Researcher: This site on alanyl-tRNA synthetase from Alphaproteobacteria mixes greasy side chains with charged ones. How can a helical minibinder cover the former without stranding the latter?

The target is: MYADNTLTPREAIRLCALGTLAAKPMAYDDVVFAVRHFVSRVTGPSLDLMGESVELLKFESLVEETEINGETLLQITDQGRDVLGTLMRTNLRAGSGDINDLVMALKIKFLEFLPEGDQRAQAEILIETCESELARLDDLRAHHEEASRHLAEWLDIEIQMLEHRLNWLNALRSEISDKDGSRKSA

The starting binder is: MSDEEKKEELRKKLEKLEKLKKKFIKIYKENVDKIEDPEQKEDFTELFKQMMEDIENLMKKIREELQ

The predicted pose of the binder on its target:
Amino acid sequence: MYADNTLTPREAIRLCALGTLAAKPMAYDDVVFAVRHFVSRVTGPSLDLMGESVELLKFESLVEETEINGETLLQITDQGRDVLGTLMRTNLRAGSGDINDLVMALKIKFLEFLPEGDQRAQAEILIETCESELARLDDLRAHHEEASRHLAEWLDIEIQMLEHRLNWLNALRSEISDKDGSRKSA
Amino acid sequence: MSDEEKKEELRKKLEKLEKLKKKFIKIYKENVDKIEDPEQKEDFTELFKQMMEDIENLMKKIREELQ
């Protein structure tokens, strides 16, 4: 019952676009850029689909074109505001982030069943994953310093948590490398 | 707006949706094989399917209004 009431990736794109337009009317290309920029720091090659999905909002009458000072802009409609409110009340999708954390925890739990070279390879993968996520959040934080105090504070907490995780992973790799020698030096 | 003007607006809307559909298909085909991570590849494919379903539902509604 609970899983059916959660945000999908499609709905997250709509939340981002509608929330952005609820703040002010914007040119179409600026909305597409904002959606791509914000969401792209979270996901990989889905970016081109996400950017182009803004056009669907026009066909659904959730946004509309208007002219302000001779410029054609998009603005949110009343129907779009209703959908934005619904999306803001929809539960977060269970399992997406939680599944990745569970897999990471299982890899850590069973790490010592692998030969030491394979343990190092897994630690390297976990480090690279953490570094990539940290870099993504750092860039998102830098581009949203003025957007919202709540978002800035939330991102700072997420970054600090990832920094602590990365420090622990680096120590784990060093422990494994001390036992196995210089396998990666080749 | 007259019935005929409304139908012409719907026909233009349908044509634009067909162009958008082709654009989504092009983006999918150009990128799906570049994704090495199976989980990310599956997420990308699911997003594409959801967007194609949205377009097809909109086109279906418009075709029904034109009849």
């Amino acid at each position: 019952m609970y899983a059916d009431n959660t945000l999908t990736p499609r709905e997250a794109i709509r939340l981002c676009a509608l929330g952005t337009l609820a703040a002010k009317p914007m040119a179409y290309d600026d909305v597409v850029f904002a959606v791509r920029h914000f969401v792209s720091r979270v996901t990989g090659p889905s970016l081109d689909l996400m950017g182009e999905s803004v056009e669907l909002l026009k066909f659904e009458s959730l946004v509309e074109e208007t002219e302000i000072n001779g410029e054609t802009l998009l603005q949110i409609t009343d129907q779009g505001r209703d959908v934005l409110g619904t999306l803001m009340r929809t539960n977060l999708r269970a399992g997406s982030g939680d599944i990745n954390d569970l897999v990471m925890a299982l890899k850590i739990k069973f790490l010592e069943f692998l030969p030491e070279g394979d343990q190092r390879a897994q630690a390297e993968i976990l480090i690279e994953t953490c570094e990539s996520e940290l870099a993504r959040l750092d860039d998102l934080r830098a581009h949203h310093e003025e957007a919202s105090r709540h978002l800035a504070e939330w991102l700072d907490i997420e970054i600090q948590m990832l920094e602590h995780r990365l420090n622990w992973l680096n120590a784990l790799r060093s422990e494994i490398s001390d036992k196995d020698g210089s396998r990666k030096s080749a | 707006m007259s019935d005929e003007e409304k139908k012409e607006e719907l026909r233009k809307k349908l044509e634009k949706l067909e162009k958008l559909k082709k654009k989504f298909i092009k983006i999918y085909k150009e990128n799906v094989d570049k994704i090495e991570d199976p989980e990310q590849k599956e997420d990308f494919t699911e997003l594409f399917k959801q967007m194609m379903e949205d377009i097809e539902n909109l086109m279906k509604k418009i075709r029904e209004e034109l009849q």

Modeller: The structures and binding effects here are computed, so treat them as plausible estimates rather than measurements. Each step is compared with the template, the best design so far.

Researcher: Take p.Lys23Glu/p.Gln50Glu. Binder Lys23, in helix 1, forms a salt bridge with target Glu52, and Gln50, in helix 2, rests against target Arg10.

Modeller: Computed binding goes up sharply, and this becomes the template. Glu23 only grazes Glu52, but Glu50 hydrogen-bonds to target Thr8 and the Arg10 backbone. Those bonds plausibly outweigh the lost bridge, though neither mutation is tested alone.

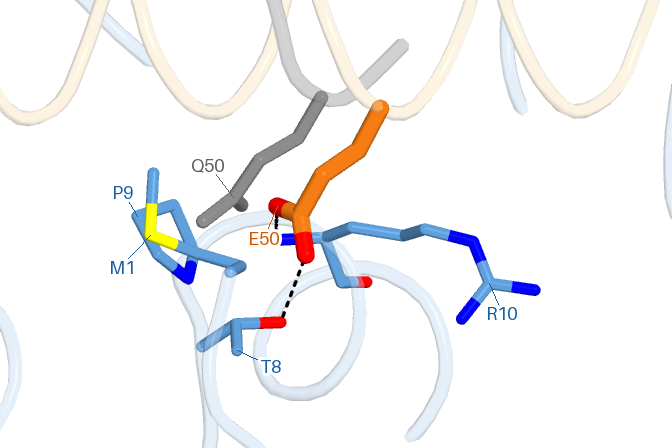
Binder p.Gln50Glu by target Thr8 and Arg10, with the old side chain gray, the new one orange and target residues blue. Each close-up shows one of several predicted models, with close polar atoms joined by dashes; the text counts only contacts that most of the models share.

Researcher: What about p.Glu39Gln/p.Ile55Met in helix 2? Glu39 brushes target Ser96, Gly97 and Asp98, while Ile55 meets target Leu56.

Modeller: It ranks far worse, with no reliable placement of the binder. Flexible methionine may fit Leu56 less well than branched isoleucine, but the lost charge could also matter.

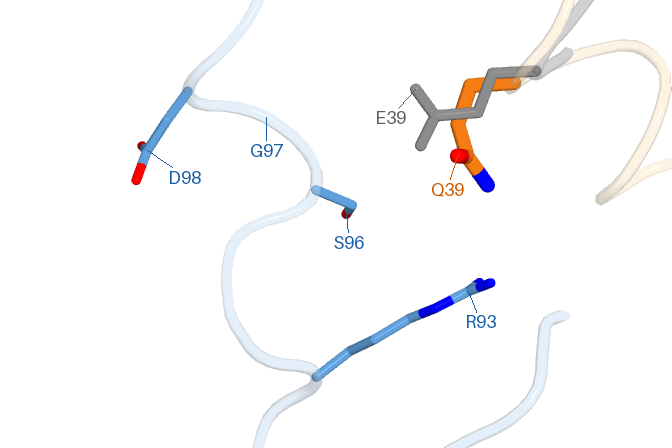
Binder p.Glu39Gln near target Ser96, Gly97 and Asp98.

Researcher: And p.Asp43Leu/p.Met51Asn, in the same helix? Asp43 touches target Pro9 and Ile99; Met51 touches target Met50 and Ser53.

Modeller: Computed binding goes down a long way. Leu43 keeps only Pro9, Asn51 skims target Met50 and Leu56, and binder Gln40 loses a hydrogen bond to target Asp98. A short amide probably covers this greasy patch poorly.

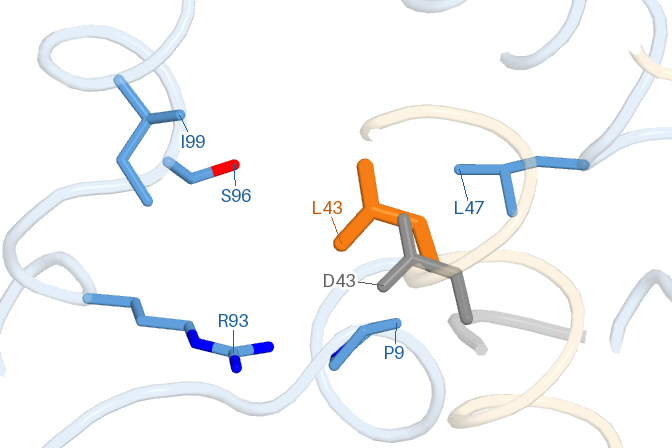
Binder p.Asp43Leu near target Pro9 and Ile99.

Researcher: In p.Lys13Trp/p.Glu46Gln, the helix 1 lysine starts against target Phe59, and the helix 2 glutamate against target Pro9.

Modeller: That pair ranks much worse. Trp13 still meets Phe59, and Gln46 keeps Pro9 while adding target Tyr2, so the contacts don't explain the drop.

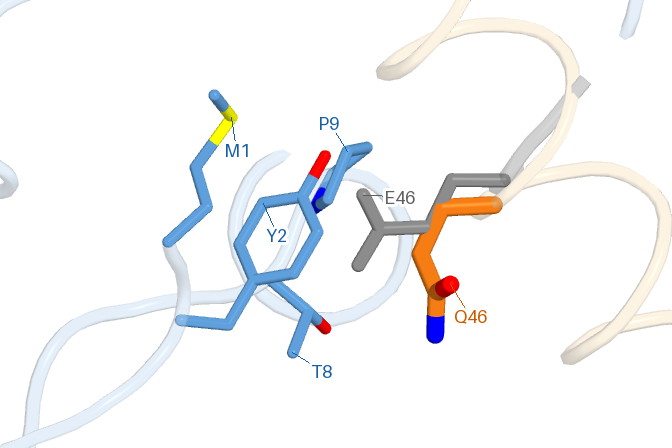
Binder p.Glu46Gln beside target Tyr2 and Pro9.

Researcher: How about p.Lys6Arg/p.Lys16Arg in helix 1? Lys6 has no lasting target contact, and Lys16 lies against target Phe59.

Modeller: Computed binding goes up, and both mutations enter the template. Arg6 still has no steady partner, while Arg16 keeps Phe59 and adds a salt bridge to target Glu55. Arginine's longer reach is the likely benefit, although it isn't isolated.

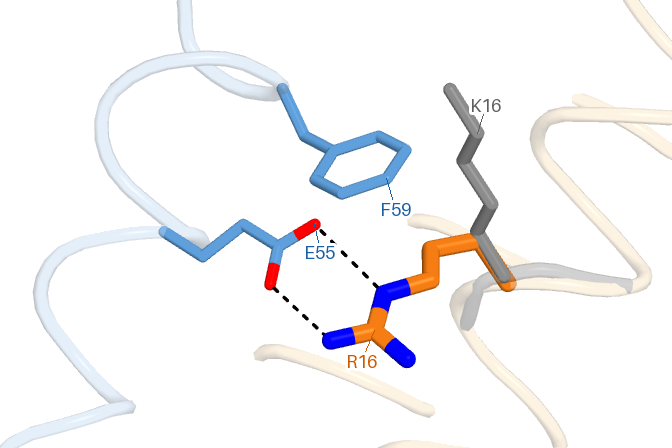
Binder p.Lys16Arg with target Glu55 and Phe59.

Researcher: Consider p.Leu20Lys/p.Met51Lys. Binder Leu20, in helix 1, touches target Glu55, and Met51 still sits on target Met50 and Ser53.

Modeller: The design ranks far worse, and its binding position is uncertain. Lysine might seem a partner for Glu55, but burying either new charge probably costs too much lost hydration.

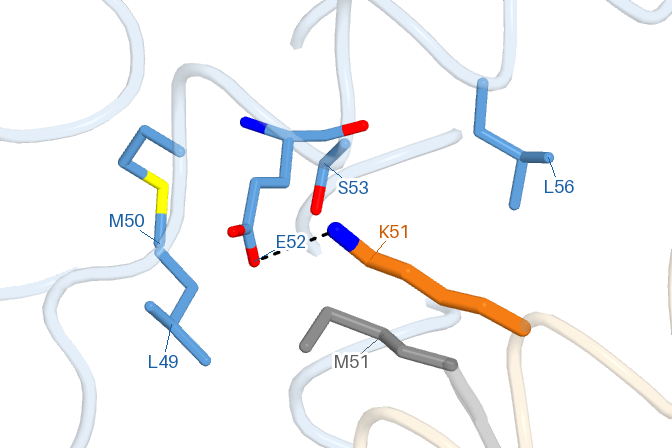
Binder p.Met51Lys near target Met50, Ser53 and Leu56.

Researcher: What happens with p.Asn31Phe/p.Phe44Tyr? Asn31, in helix 1, meets target Leu49. Phe44, in helix 2, covers target Ser46, Leu47, Leu49 and Met50.

Modeller: Computed binding goes down steeply, leaving no trustworthy arrangement. Tyrosine's hydroxyl may lack a partner in that mostly oily patch, or the new ring at 31 may crowd it.

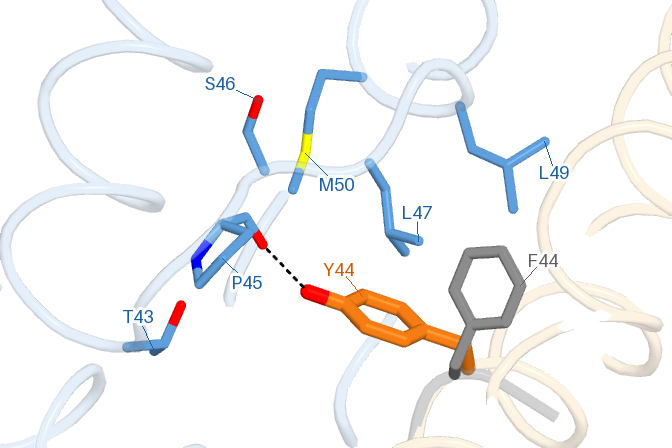
Binder p.Phe44Tyr by target Ser46, Leu47, Leu49 and Met50.

Researcher: Take p.Phe24Ile/p.Leu47Asp. Binder Phe24, in helix 1, spans target Met50, Glu52 and Ser53. Binder Leu47, in helix 2, nestles among target Pro9, Arg10, Ile13, Leu47 and Met50.

Modeller: It ranks far worse, and the complex cannot be modelled with confidence. Despite nearby Arg10, aspartate would put a charge in a largely nonpolar pocket, and isoleucine covers less than phenylalanine. Either could be responsible.

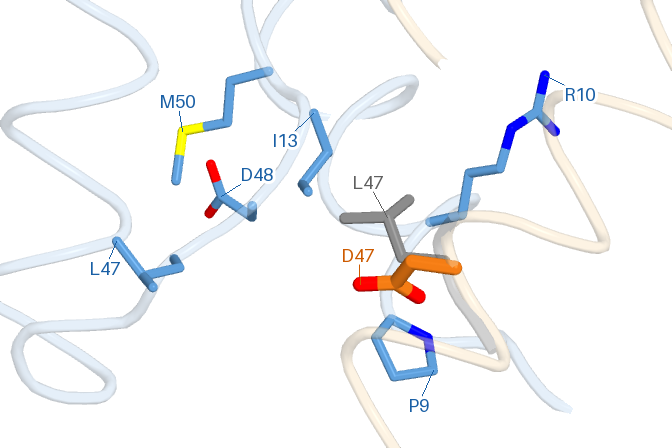
Binder p.Leu47Asp among target Pro9, Arg10, Ile13 and Met50.

Researcher: And p.Ile27Glu/p.Ile35Ala? Ile27, in helix 1, contacts target Leu49 and Met50; Ile35, in the binder's loop, grazes target Ser46.

Modeller: Computed binding goes down heavily. Glu27 keeps Leu49 but sits near target Glu52, and Ala35 just brushes target Leu47. Binder Phe24, Ile27's replacement and Tyr28 all lose target Met50. Charge repulsion and poorer nonpolar cover are plausible causes.

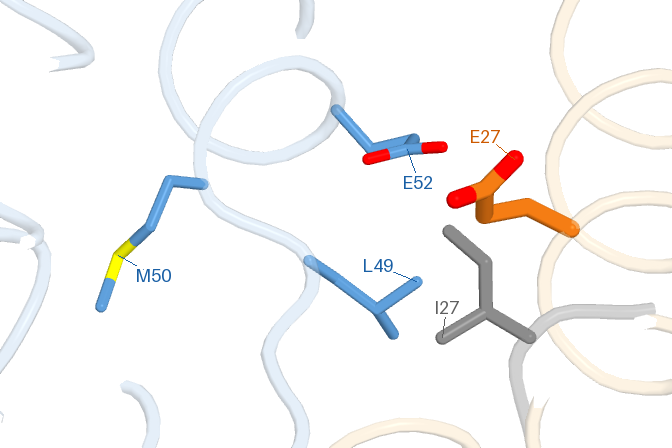
Binder p.Ile27Glu near target Leu49, Met50 and Glu52.

Researcher: What of p.Glu39Gln/p.Phe44Tyr together? In this template, Glu39 hydrogen-bonds to the backbone of target Asp98, and Phe44 covers the same patch around target Leu49.

Modeller: This ranks far worse, with no dependable docking. Glutamine may accept that bond more weakly, and the hydroxyl may be hard to bury. Both mutations appear only in pairs, so blame stays unassigned.

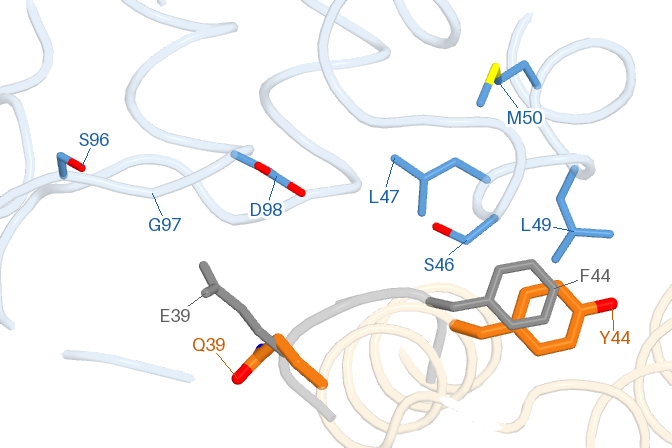
Binder p.Phe44Tyr and p.Glu39Gln with target Leu49, Met50 and Asp98.

Researcher: For p.Phe48Val/p.Leu58Gln, both in helix 2, Phe48 starts on target Met50, and Leu58 on target Phe59 and Glu60.

Modeller: Computed binding goes down greatly, and the binder's placement is unresolved. One side chain shrinks and the other turns polar, which probably weakens nonpolar contact at two places.

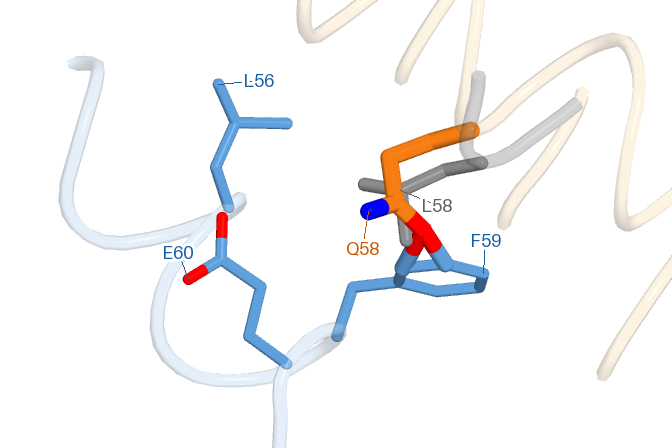
Binder p.Leu58Gln near target Leu56, Phe59 and Glu60.

Researcher: What about p.Lys21Arg? That helix 1 lysine makes no consistent contact with the target.

Modeller: The ranking is essentially unchanged, so the template stays. Arg21 finds no partner either, and keeping the charge away from the interface presumably changes little.

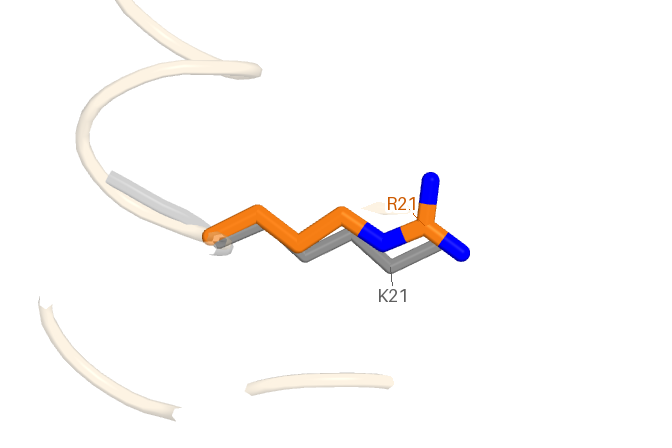
Binder p.Lys21Arg, with no target residue close enough to draw.

Researcher: And p.Met51Leu, where the methionine lies against target Met50 and Ser53?

Modeller: It ranks better and becomes the template. Leu51 touches the same residues, so new contacts don't account for the gain. Leucine is less flexible and favors helices, so it may fill the space at lower cost. A nonpolar preference would also fit the asparagine and lysine results.

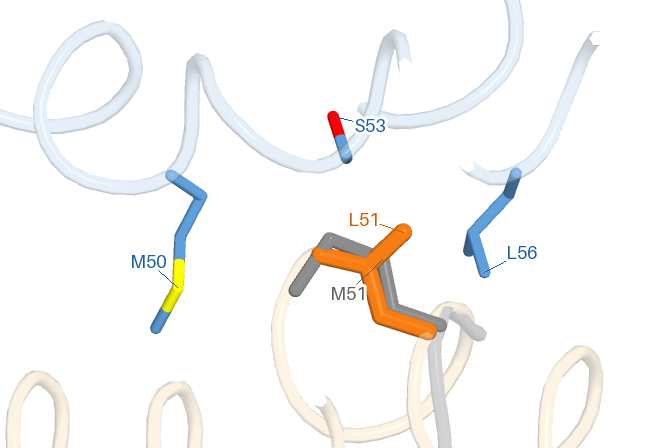
Binder p.Met51Leu beside target Met50, Ser53 and Leu56.

Researcher: Consider p.Leu17Ser/p.Asp54Met. Leu17, in helix 1, touches target Phe59. Asp54, in helix 2, forms a salt bridge with target Arg10 but lies near target Glu60.

Modeller: Computed binding goes down sharply, without a credible bound arrangement. Any relief from Glu60's repulsion seems outweighed by giving up the bridge, the cover on Phe59, or both.

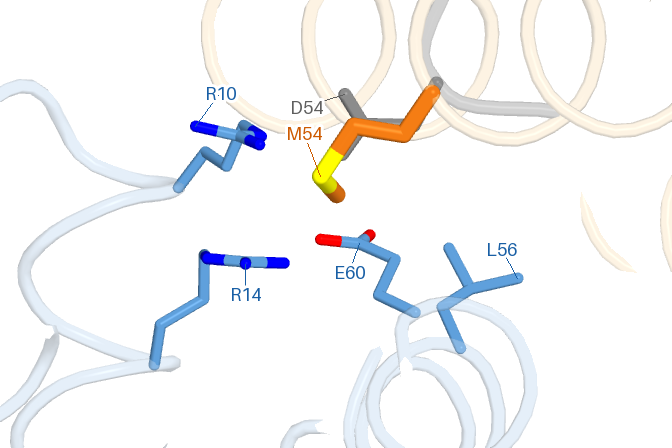
Binder p.Asp54Met, overlaid on the template's pose, near target Arg10 and Glu60.

Researcher: How does p.Lys13Tyr/p.Leu47Trp fare? Binder Lys13 rests on target Phe59, and binder Leu47 on target Pro9, Arg10, Leu47 and Met50.

Modeller: It ranks much worse, and no position for the binder is convincing. Tryptophan may overfill the pocket, though both designs with a ring at 13 do poorly, so tyrosine may contribute.

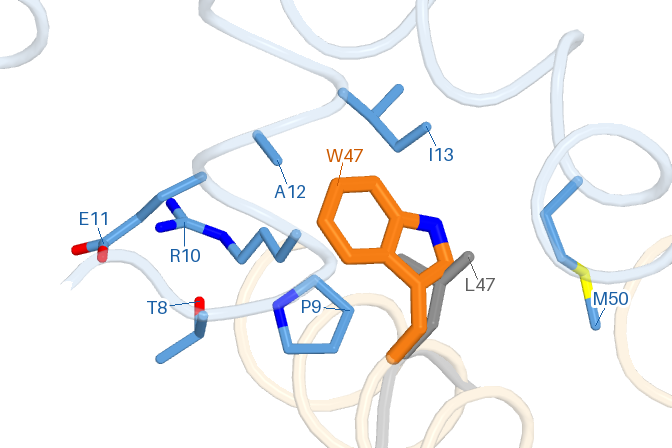
Binder p.Leu47Trp, overlaid on the template's pose, among target Pro9, Arg10 and Met50.

Researcher: Which design comes out best overall?

Modeller: The one carrying p.Lys6Arg/p.Lys16Arg/p.Lys23Glu/p.Gln50Glu/p.Met51Leu. It ranks far better than the start, with a confidently predicted interface.

Its sequence is: MSDEERKEELRKKLERLEKLKKEFIKIYKENVDKIEDPEQKEDFTELFKELMEDIENLMKKIREELQ

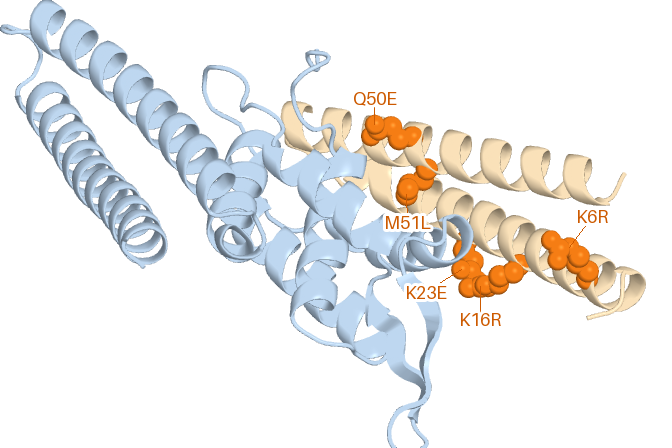
The final complex, target pale blue and binder pale orange, with side chains that differ from the start as orange spheres.

Researcher: So what does this target want from a binder?

Modeller: The predictions favor a fitted nonpolar center. Binder Phe24, Ile27, Phe44, Leu47, Phe48 and Leu51 surround target Met50, with Ile27 and Phe44 also covering Leu49. Binder Leu17, Leu20, Ile55 and Leu58 extend that surface over target Leu56 and Phe59.

Around it, they favor matched polar groups: binder Glu50 for target Thr8 and the Arg10 backbone, Asp54 for Arg10's charge, Arg16 for Glu55, Asp43 for Tyr2, and Glu39 for the Asp98 backbone.

They disfavor charged or polar side chains in the center, smaller ones at 24 and 48, and added rings at 13, 31 and 47. Those warnings rest on paired mutations; the only isolated gain in computed binding is leucine over methionine at binder position 51.